Biochemist: A cysteine sits on a helix in the middle of our site, with isoleucines, an asparagine and a lysine as neighbours. The target is a VRR-NUC domain-containing protein from Enterobacterales, and the binder is a nanobody, with each chain numbered sequentially.

Target: MEEQAALIEWADKTVIDGIRIGDYLIHIPNEGKRGPKAAIDAKRLGVRAGVPDLFLVLPRGGYAGLWVEMKSNTGIPSSVQIKWMNKLICEGYAVALCHGFRRGKDSIMKYIAK

Starting binder: QWQLVESGGGLVQAGGSLRLSCTASGFTFSEQALGWYRQTAGNEREWVALIFSDGDTDYADSVKGRFTISRDNAKNTVYLQMNSLKPEDTAVYYCTALDLGSVYLVRRYWGQGTPVTVSS

Co-folded model of the target and the binder:
């Protein structure tokens, strides 16, 4: 949570090659506590378990965009997350698995530079 | 210099069994998610099975109960035991590794494939 918030704050303050990063970086809201009714409603609206946390909608280096999974204290991504990563890679997206703010920032900067 | 080499494919009658092997070189096997995909002519590769570094496994619905993925990290080898084979299982089987330890992008590596034919 805090590492992801720091990354969003950095992105909102950062301009590279005339592009404000935060204008193209979106959060996929598939976390948070929900009661049974709210969980059913979220599923009806297309919330999908395992989708990476962030999507940078800029095509670069032959990729259609960059998906970022912010790694918490787990040792590896879950099987549902891995299935999504496999799907996204097969469809021509880049995927980064990032342990904390610094790794996320470095991955986005490297991706934008091509 | 990552290489994945599949073996064990062949012709087998329906109801039979095959064991596929995939040996890796040029990387440390213990930290990767490993798996098998398969592809029939004119179609996209479809997922079959995954095994994680902690030994957890996951399978496509079409193969659950019939296929078992396992790994031997000392031999840099992943296996797919295929039982109760059906003609629908006929495909080229590809070994794959997902490099979750990359400092940048998650990368997917593929073997060259091993053909499996299940005759009725």
């Amino acid at each position: 949570m805090e590492e992801q918030a720091a990354l969003i704050e950095w992105a909102d303050k950062t301009v590279i090659d005339g592009i404000r990063i935060g204008d193209y970086l979106i959060h996929i809201p598939n976390e948070g506590k929900r009661g049974p009714k709210a969980a059913i409603d979220a599923k009806r609206l297309g919330v999908r378990a395992g989708v990476p946390d962030l999507f940078l909608v800029l095509p670069r280096g032959g990729y259609a965009g960059l998906w970022v999974e912010m790694k918490s204290n787990t040792g590896i991504p879950s099987s549902v997350q891995i299935k999504w990563m496999n799907k996204l890679i097969c469809e021509g997206y880049a995927v980064a698995l990032c342990h904390g703010f610094r790794r996320g920032k470095d991955s986005i900067m490297k991706y934008i530079a091509k | 210099q990552w290489q994945l080499v599949e073996s064990g494919g062949g012709l087998v009658q329906a109801g039979g069994s095959l064991r596929l092997s995939c040996t890796a070189s040029g990387f440390t096997f213990s930290e990767q998610a490993l798996g098998w995909y398969r592809q029939t002519a004119g179609n996209e590769r479809e997922w079959v099975a995954l095994i994680f570094s902690d030994g957890d496994t996951d399978y496509a619905d079409s193969v659950k109960g019939r296929f078992t993925i396992s790994r031997d990290n000392a031999k840099n080898t992943v296996y797919l035991q295929m039982n109760s084979l059906k003609p629908e299982d006929t495909a080229v089987y590809y070994c794959t590794a997902l490099d979750l330890g990359s400092v940048y992008l998650v990368r997917r590596y593929w073997g060259q494939g091993t053909p499996v034919t299940v005759s009725s």

How do they meet?

Structural biologist: None of these binders has been made or assayed, so every structure and outcome here is a prediction. The binder's CDR2 lies against target S79, I82 and K83, on the helix bearing that cysteine, C90. Its CDR3 reaches across the target strand around V95 to a second helix, carrying S107 and Y111. We compare each design with the incumbent, the best so far.

Biochemist: What does Y104G do to binding?

Structural biologist: Negative, by prediction. In CDR3, Y104 rests against target S107, K110 and Y111 and hydrogen-bonds to the Y111 backbone. Glycine has no side chain to do either job, which probably explains the loss, though the variant cannot be placed reliably on the target.

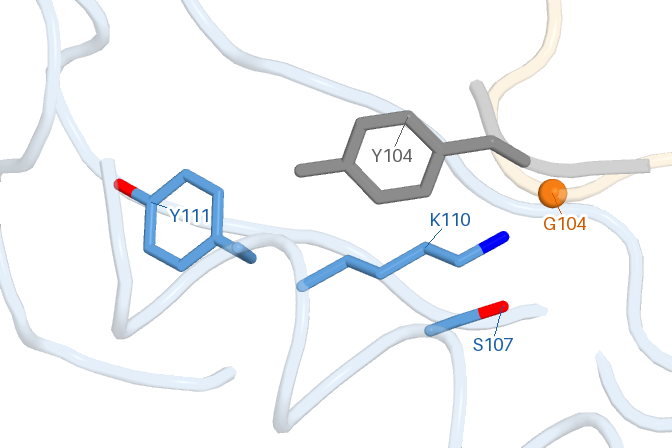
Y104G beside target S107, K110 and Y111, with the old side chain gray, the new residue orange and target residues blue. Here and below, any dashes link polar atoms that lie close in one sampled model; the discussion ignores those that don't recur across predictions.

Biochemist: Does the L98N design bind more tightly or more loosely than the incumbent?

Structural biologist: Far more loosely, the prediction says. L98, in CDR3, only grazes target I82, N86 and I89, and the asparagine variant has no dependable pose. Such light contacts hardly explain so large a loss; perhaps leucine also supports the loop.

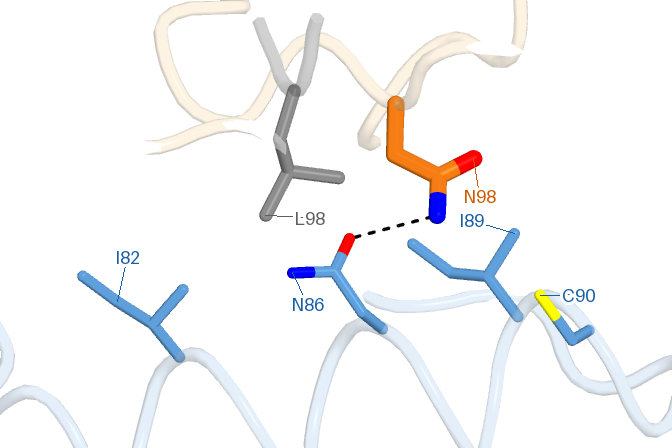
L98N near target I82, N86, I89 and C90.

Biochemist: Would leaving L100D off the panel mean missing a better binder?

Structural biologist: No, predicted binding falls steeply. L100 in CDR3 meets target P77 and L97, both nonpolar. Burying a carboxylate there would presumably cost its hydration with little in return, but the variant's placement is uncertain.

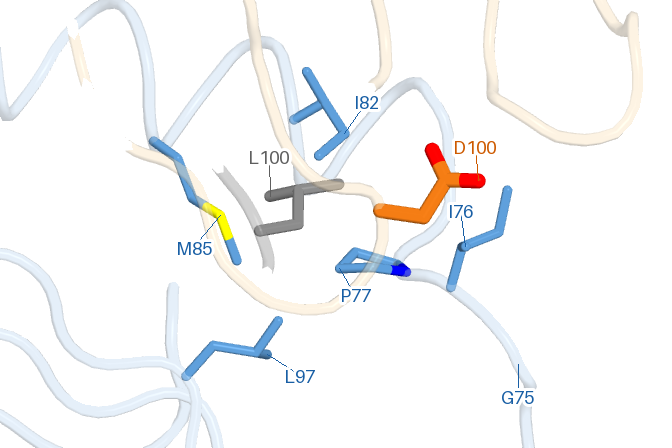
L100D laid onto the earlier pose, near target P77, I82, M85 and L97.

Biochemist: Would you expect Y104H to destabilise the complex?

Structural biologist: Yes, it is expected to be less stable. Histidine keeps a ring, yet no convincing pose replaces tyrosine's contacts with target S107, K110 and Y111. Taken with glycine, that suggests the position needs tyrosine's larger surface or the reach of its hydroxyl.

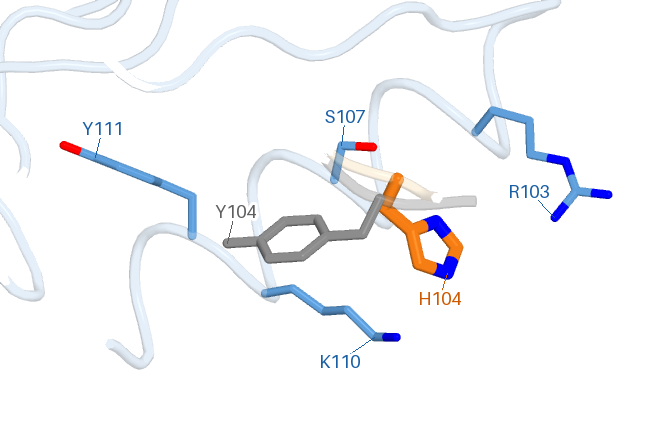
Y104H with target R103, S107, K110 and Y111.

Biochemist: What is the effect of V103P?

Structural biologist: Positive in the prediction, so this becomes the incumbent. The CDR3 valine brushes target R103 and S107, whereas proline brushes only R103. The contacts don't explain the gain. Proline restricts the backbone and may hold the loop in a shape suited to binding.

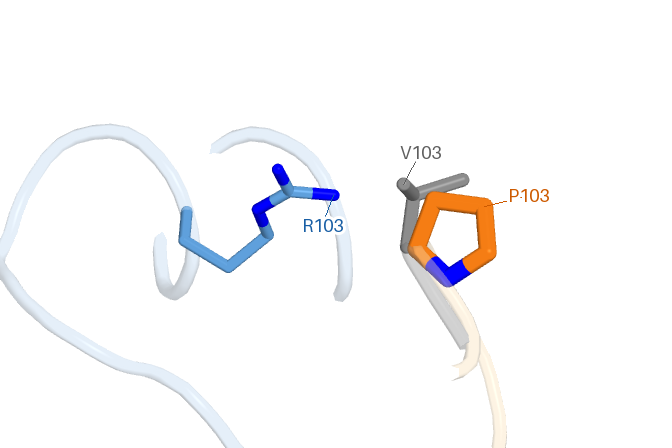
The binder's V103P swap beside target R103.

Biochemist: Is binding tighter or looser with F52V added?

Structural biologist: Tighter, as modelled, and the swap is carried forward with V103P. At this CDR2 position, phenylalanine and valine both lie against target S79 and I82. With the partners unchanged, I infer that a compact side chain fits more comfortably against the helix.

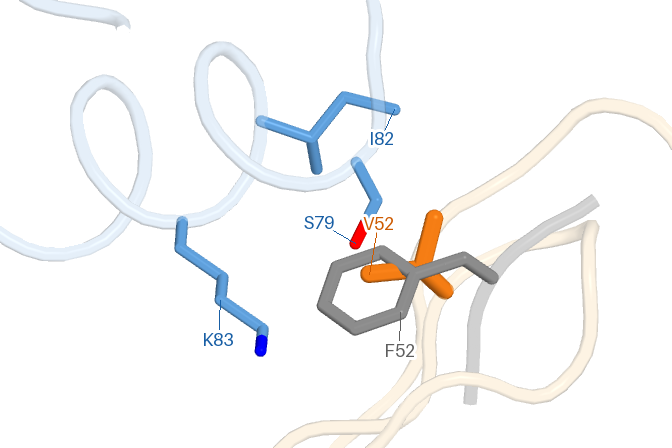
F52V facing target S79, I82 and K83.

Biochemist: If I skip L98V, do I miss a better binder?

Structural biologist: No, computed binding is much weaker. In this incumbent, L98 presses against target N86, while the shorter valine only skims I82 and N86. Binder V106 gains contact with target A96, but binder R108 loses its hydrogen bond to N86. Being hydrophobic seems insufficient without leucine's reach.

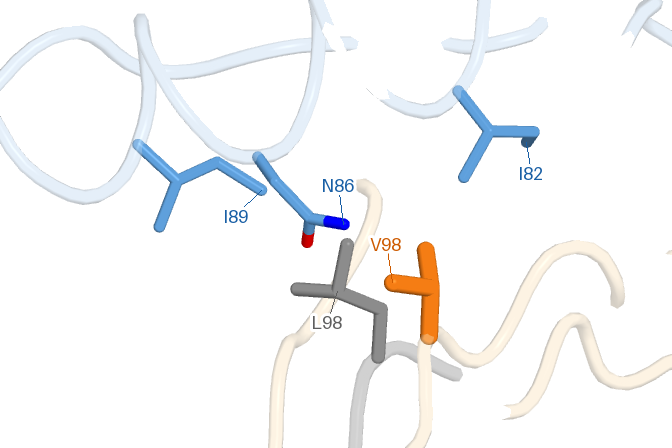
L98V beside target I82, N86 and I89.

Biochemist: Should L105G destabilise the complex?

Structural biologist: Yes, severely, according to the prediction. L105 in CDR3 nestles against target Y63 and A94, and with glycine no clear binding arrangement emerges. The swap removes a hydrophobic side chain and may also loosen neighbouring V106, whose backbone hydrogen-bonds to that of target V95.

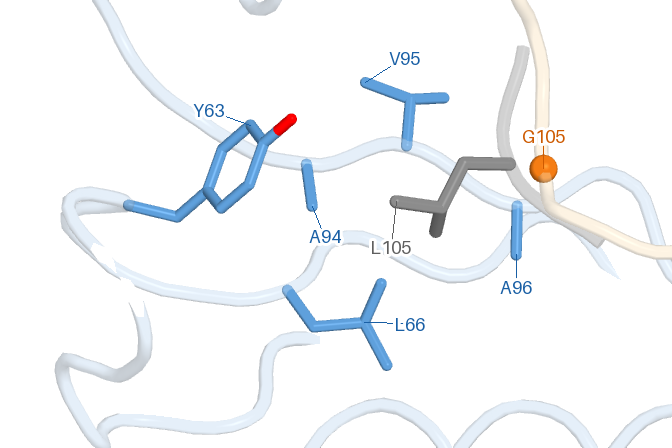
L105G with target Y63, L66, A94, V95 and A96.

Biochemist: How would you sum up the effect of D58Y?

Structural biologist: Negative, as computed. D58 in CDR2 forms a salt bridge with target K83 in the starting design, though it scarcely reaches that lysine in the incumbent. Tyrosine leans on target S79, and binder R108 gains contact with target C90. Those additions may not repay the loss of a negative charge near K83.

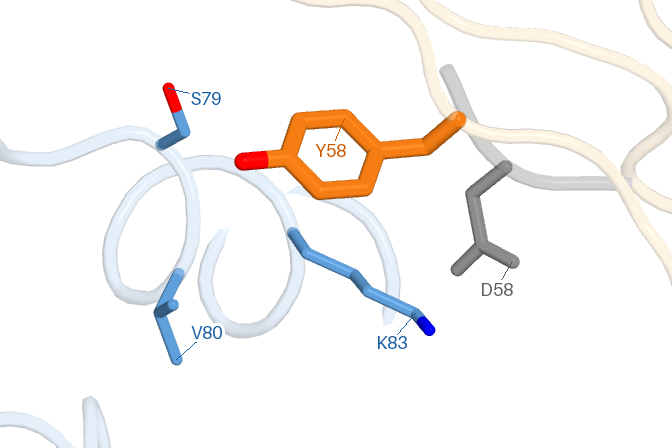
D58Y near target S79, V80 and K83.

Biochemist: Does D54P tighten or loosen binding?

Structural biologist: Neither; predicted binding is about the same, so the incumbent stays. Neither aspartate nor proline makes a lasting target contact from this part of CDR2, which is consistent with a tolerant position.

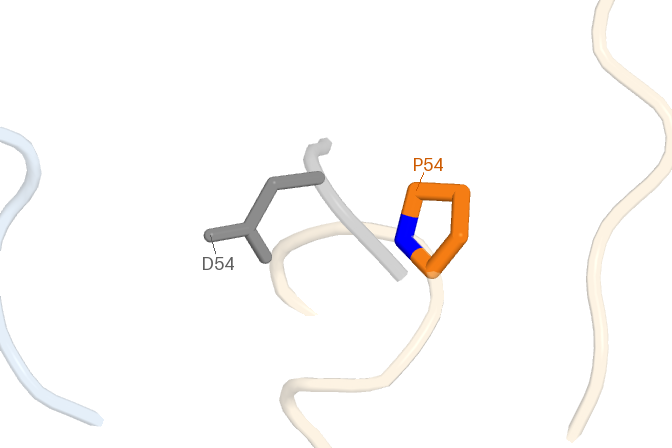
D54P with the old binder laid onto the new pose and no target residue close enough to draw.

Biochemist: Would a panel without L50Q be missing a better binder?

Structural biologist: No, it is predicted to bind about as well, and leucine stays. L50 in CDR2 contacts target K83. Glutamine instead touches target I82 and hydrogen-bonds to the S79 backbone, while binder V52 loses its contact with I82. It looks like an even trade.

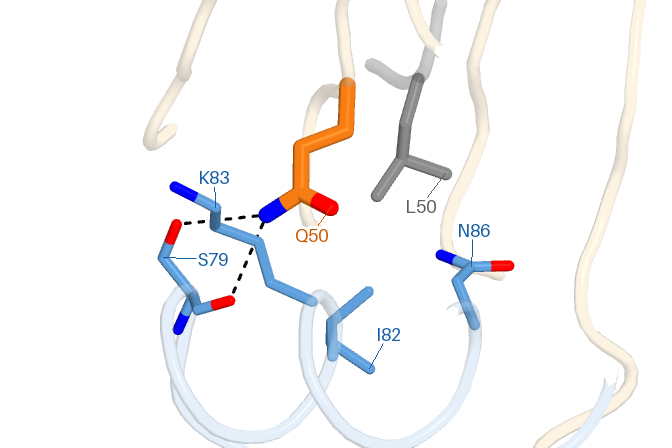
L50Q with target S79, I82, K83 and N86.

Biochemist: Would L98N destabilise the complex on the present incumbent?

Structural biologist: Yes, predicted stability drops. Leucine's packing against target N86 gives way to glancing contacts with N86 and I89. Binder Y104 also shifts, gaining contact with target D106 and a backbone hydrogen bond to S107, but losing its packing against S107 and Y111 and its bond to Y111. That suggests position 98 influences how the rest of CDR3 sits.

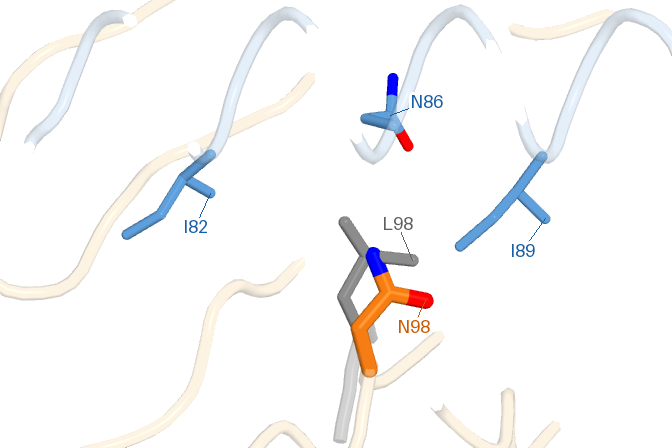
L98N beside target I82, N86 and I89.

Biochemist: And the effect of A33P?

Structural biologist: Positive, by prediction, and it joins F52V+V103P in the incumbent. Alanine and proline both meet target I82 from CDR1, so no new partner explains it. Proline may offer the isoleucine more nonpolar surface, or steady the loop.

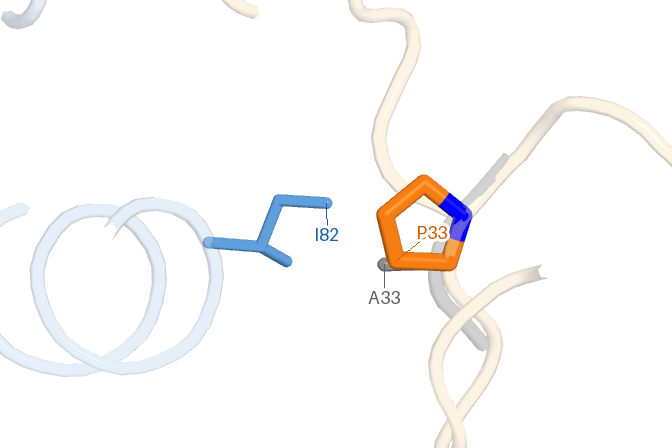
A33P beside target I82.

Biochemist: Does V52M hold the target more tightly or more loosely?

Structural biologist: More loosely, as modelled. Methionine keeps valine's partners, target S79 and I82, but the surroundings rearrange. Binder W47 gains target K83, and binder L50 gains S79 and I82 while leaving N86. Binder Y37 loses target C90, and binder D56 loses its hydrogen bond to S79. Like phenylalanine, methionine may simply be too large here.

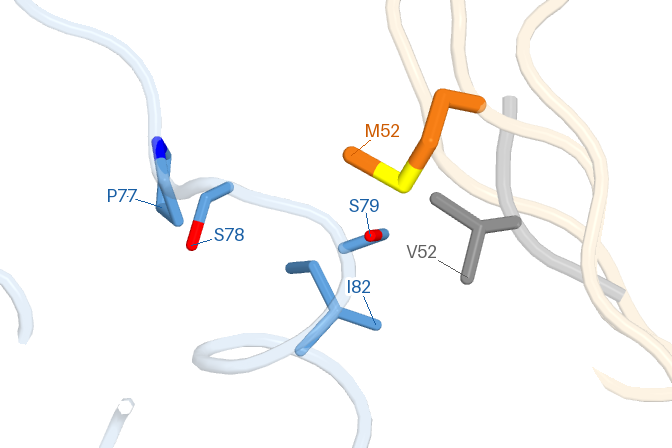
V52M with target P77, S78, S79 and I82.

Biochemist: Would omitting L98V on this incumbent cost us a better binder?

Structural biologist: No, predicted binding again declines sharply. Packing against target N86 dwindles to light touches on I82 and N86. Binder Y37 trades target C90 for a hydrogen bond to N86, and binder W47 gains K83 while binder L50 loses K83 and N86. Binder E44 also approaches the like charge of target E91. The shorter side chain apparently lets the interface settle less favourably.

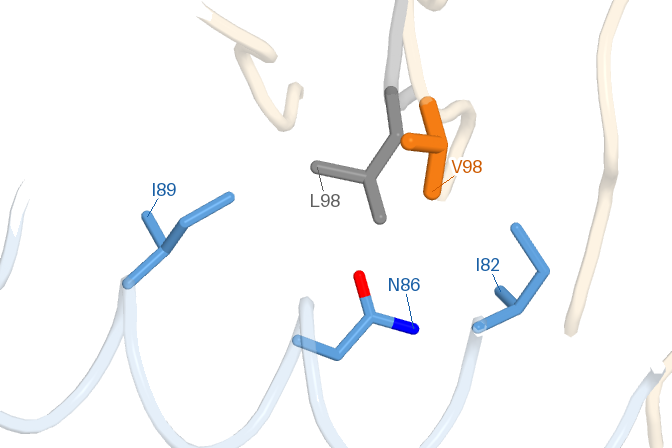
L98V facing target I82, N86 and I89.

Biochemist: Do you expect D56Q to destabilise the complex?

Structural biologist: Yes, the modelled complex is less stable. D56 in CDR2 sits against target S79, hydrogen-bonds to it and forms a salt bridge with K83. Neutral glutamine hardly reaches S79. Binder T57 loses its backbone hydrogen bond to K83, and binder Y37, W47 and L50 shift as they do with V52M. A short, charged side chain seems well matched to this serine and lysine pair.

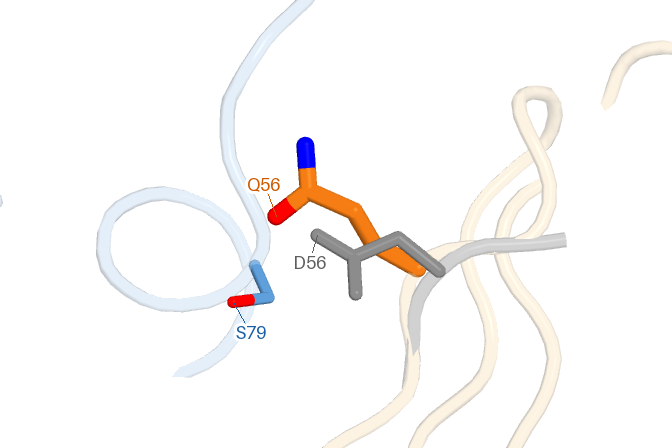
D56Q near target S79, with the old binder laid onto the new pose.

Biochemist: What does L100F do to binding?

Structural biologist: The predicted effect is negative. In the incumbent, L100 rests on target I82; phenylalanine keeps that contact and adds P77, M85 and L97. The wider contact doesn't explain a loss, though the rigid ring may fit awkwardly. Considering aspartate too, I infer a preference for a medium-sized hydrophobic side chain.

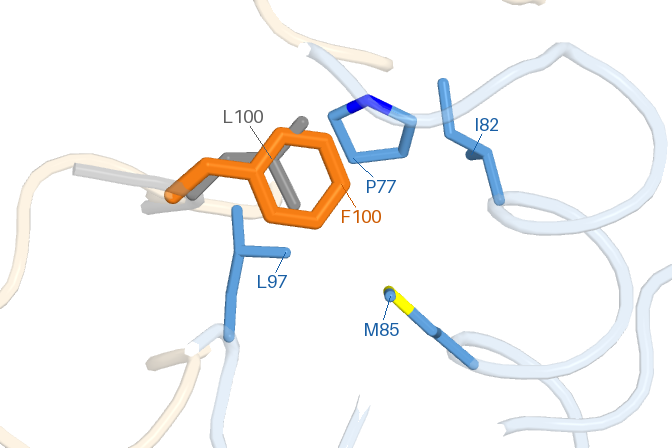
L100F among target P77, I82, M85 and L97.

Biochemist: Which design ranks highest overall?

Structural biologist: A33P+F52V+V103P, which is predicted to bind far better than the start and has a confidently modelled interface.

Its sequence: QWQLVESGGGLVQAGGSLRLSCTASGFTFSEQPLGWYRQTAGNEREWVALIVSDGDTDYADSVKGRFTISRDNAKNTVYLQMNSLKPEDTAVYYCTALDLGSPYLVRRYWGQGTPVTVSS

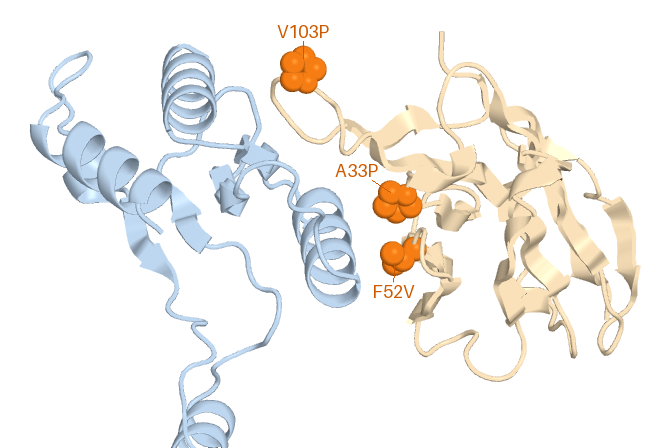
The whole final complex, with the target pale blue, the binder pale orange and the side chains of A33P+F52V+V103P as orange spheres.

Biochemist: So what does this target want from a binder?

Structural biologist: The predictions favour a largely hydrophobic CDR3, with leucine at 98 against target N86, at 100 against I82, and at 105 against Y63 and A94. They favour tyrosine at 104, lying along target S107, K110, Y111 and K114. Binder V106 pairs its backbone with target V95, R108 hydrogen-bonds to target N86, and framework Y37 covers target C90, although no swap probes those positions.

At the start of the cysteine's helix, they favour compact nonpolar residues, binder P33 and V52, around target I82, and aspartates at binder 56 and 58 near target K83. Proline is preferred to valine at binder 103, while positions 50 and 54 tolerate the swaps considered.

For predicted affinity, avoid shortening L98 or making it polar, putting aspartate or phenylalanine at 100, trimming Y104 or L105, enlarging V52, or giving up the aspartates beside the target lysine. Here, touching more of the target seems to matter less than having the size and charge that suit each spot.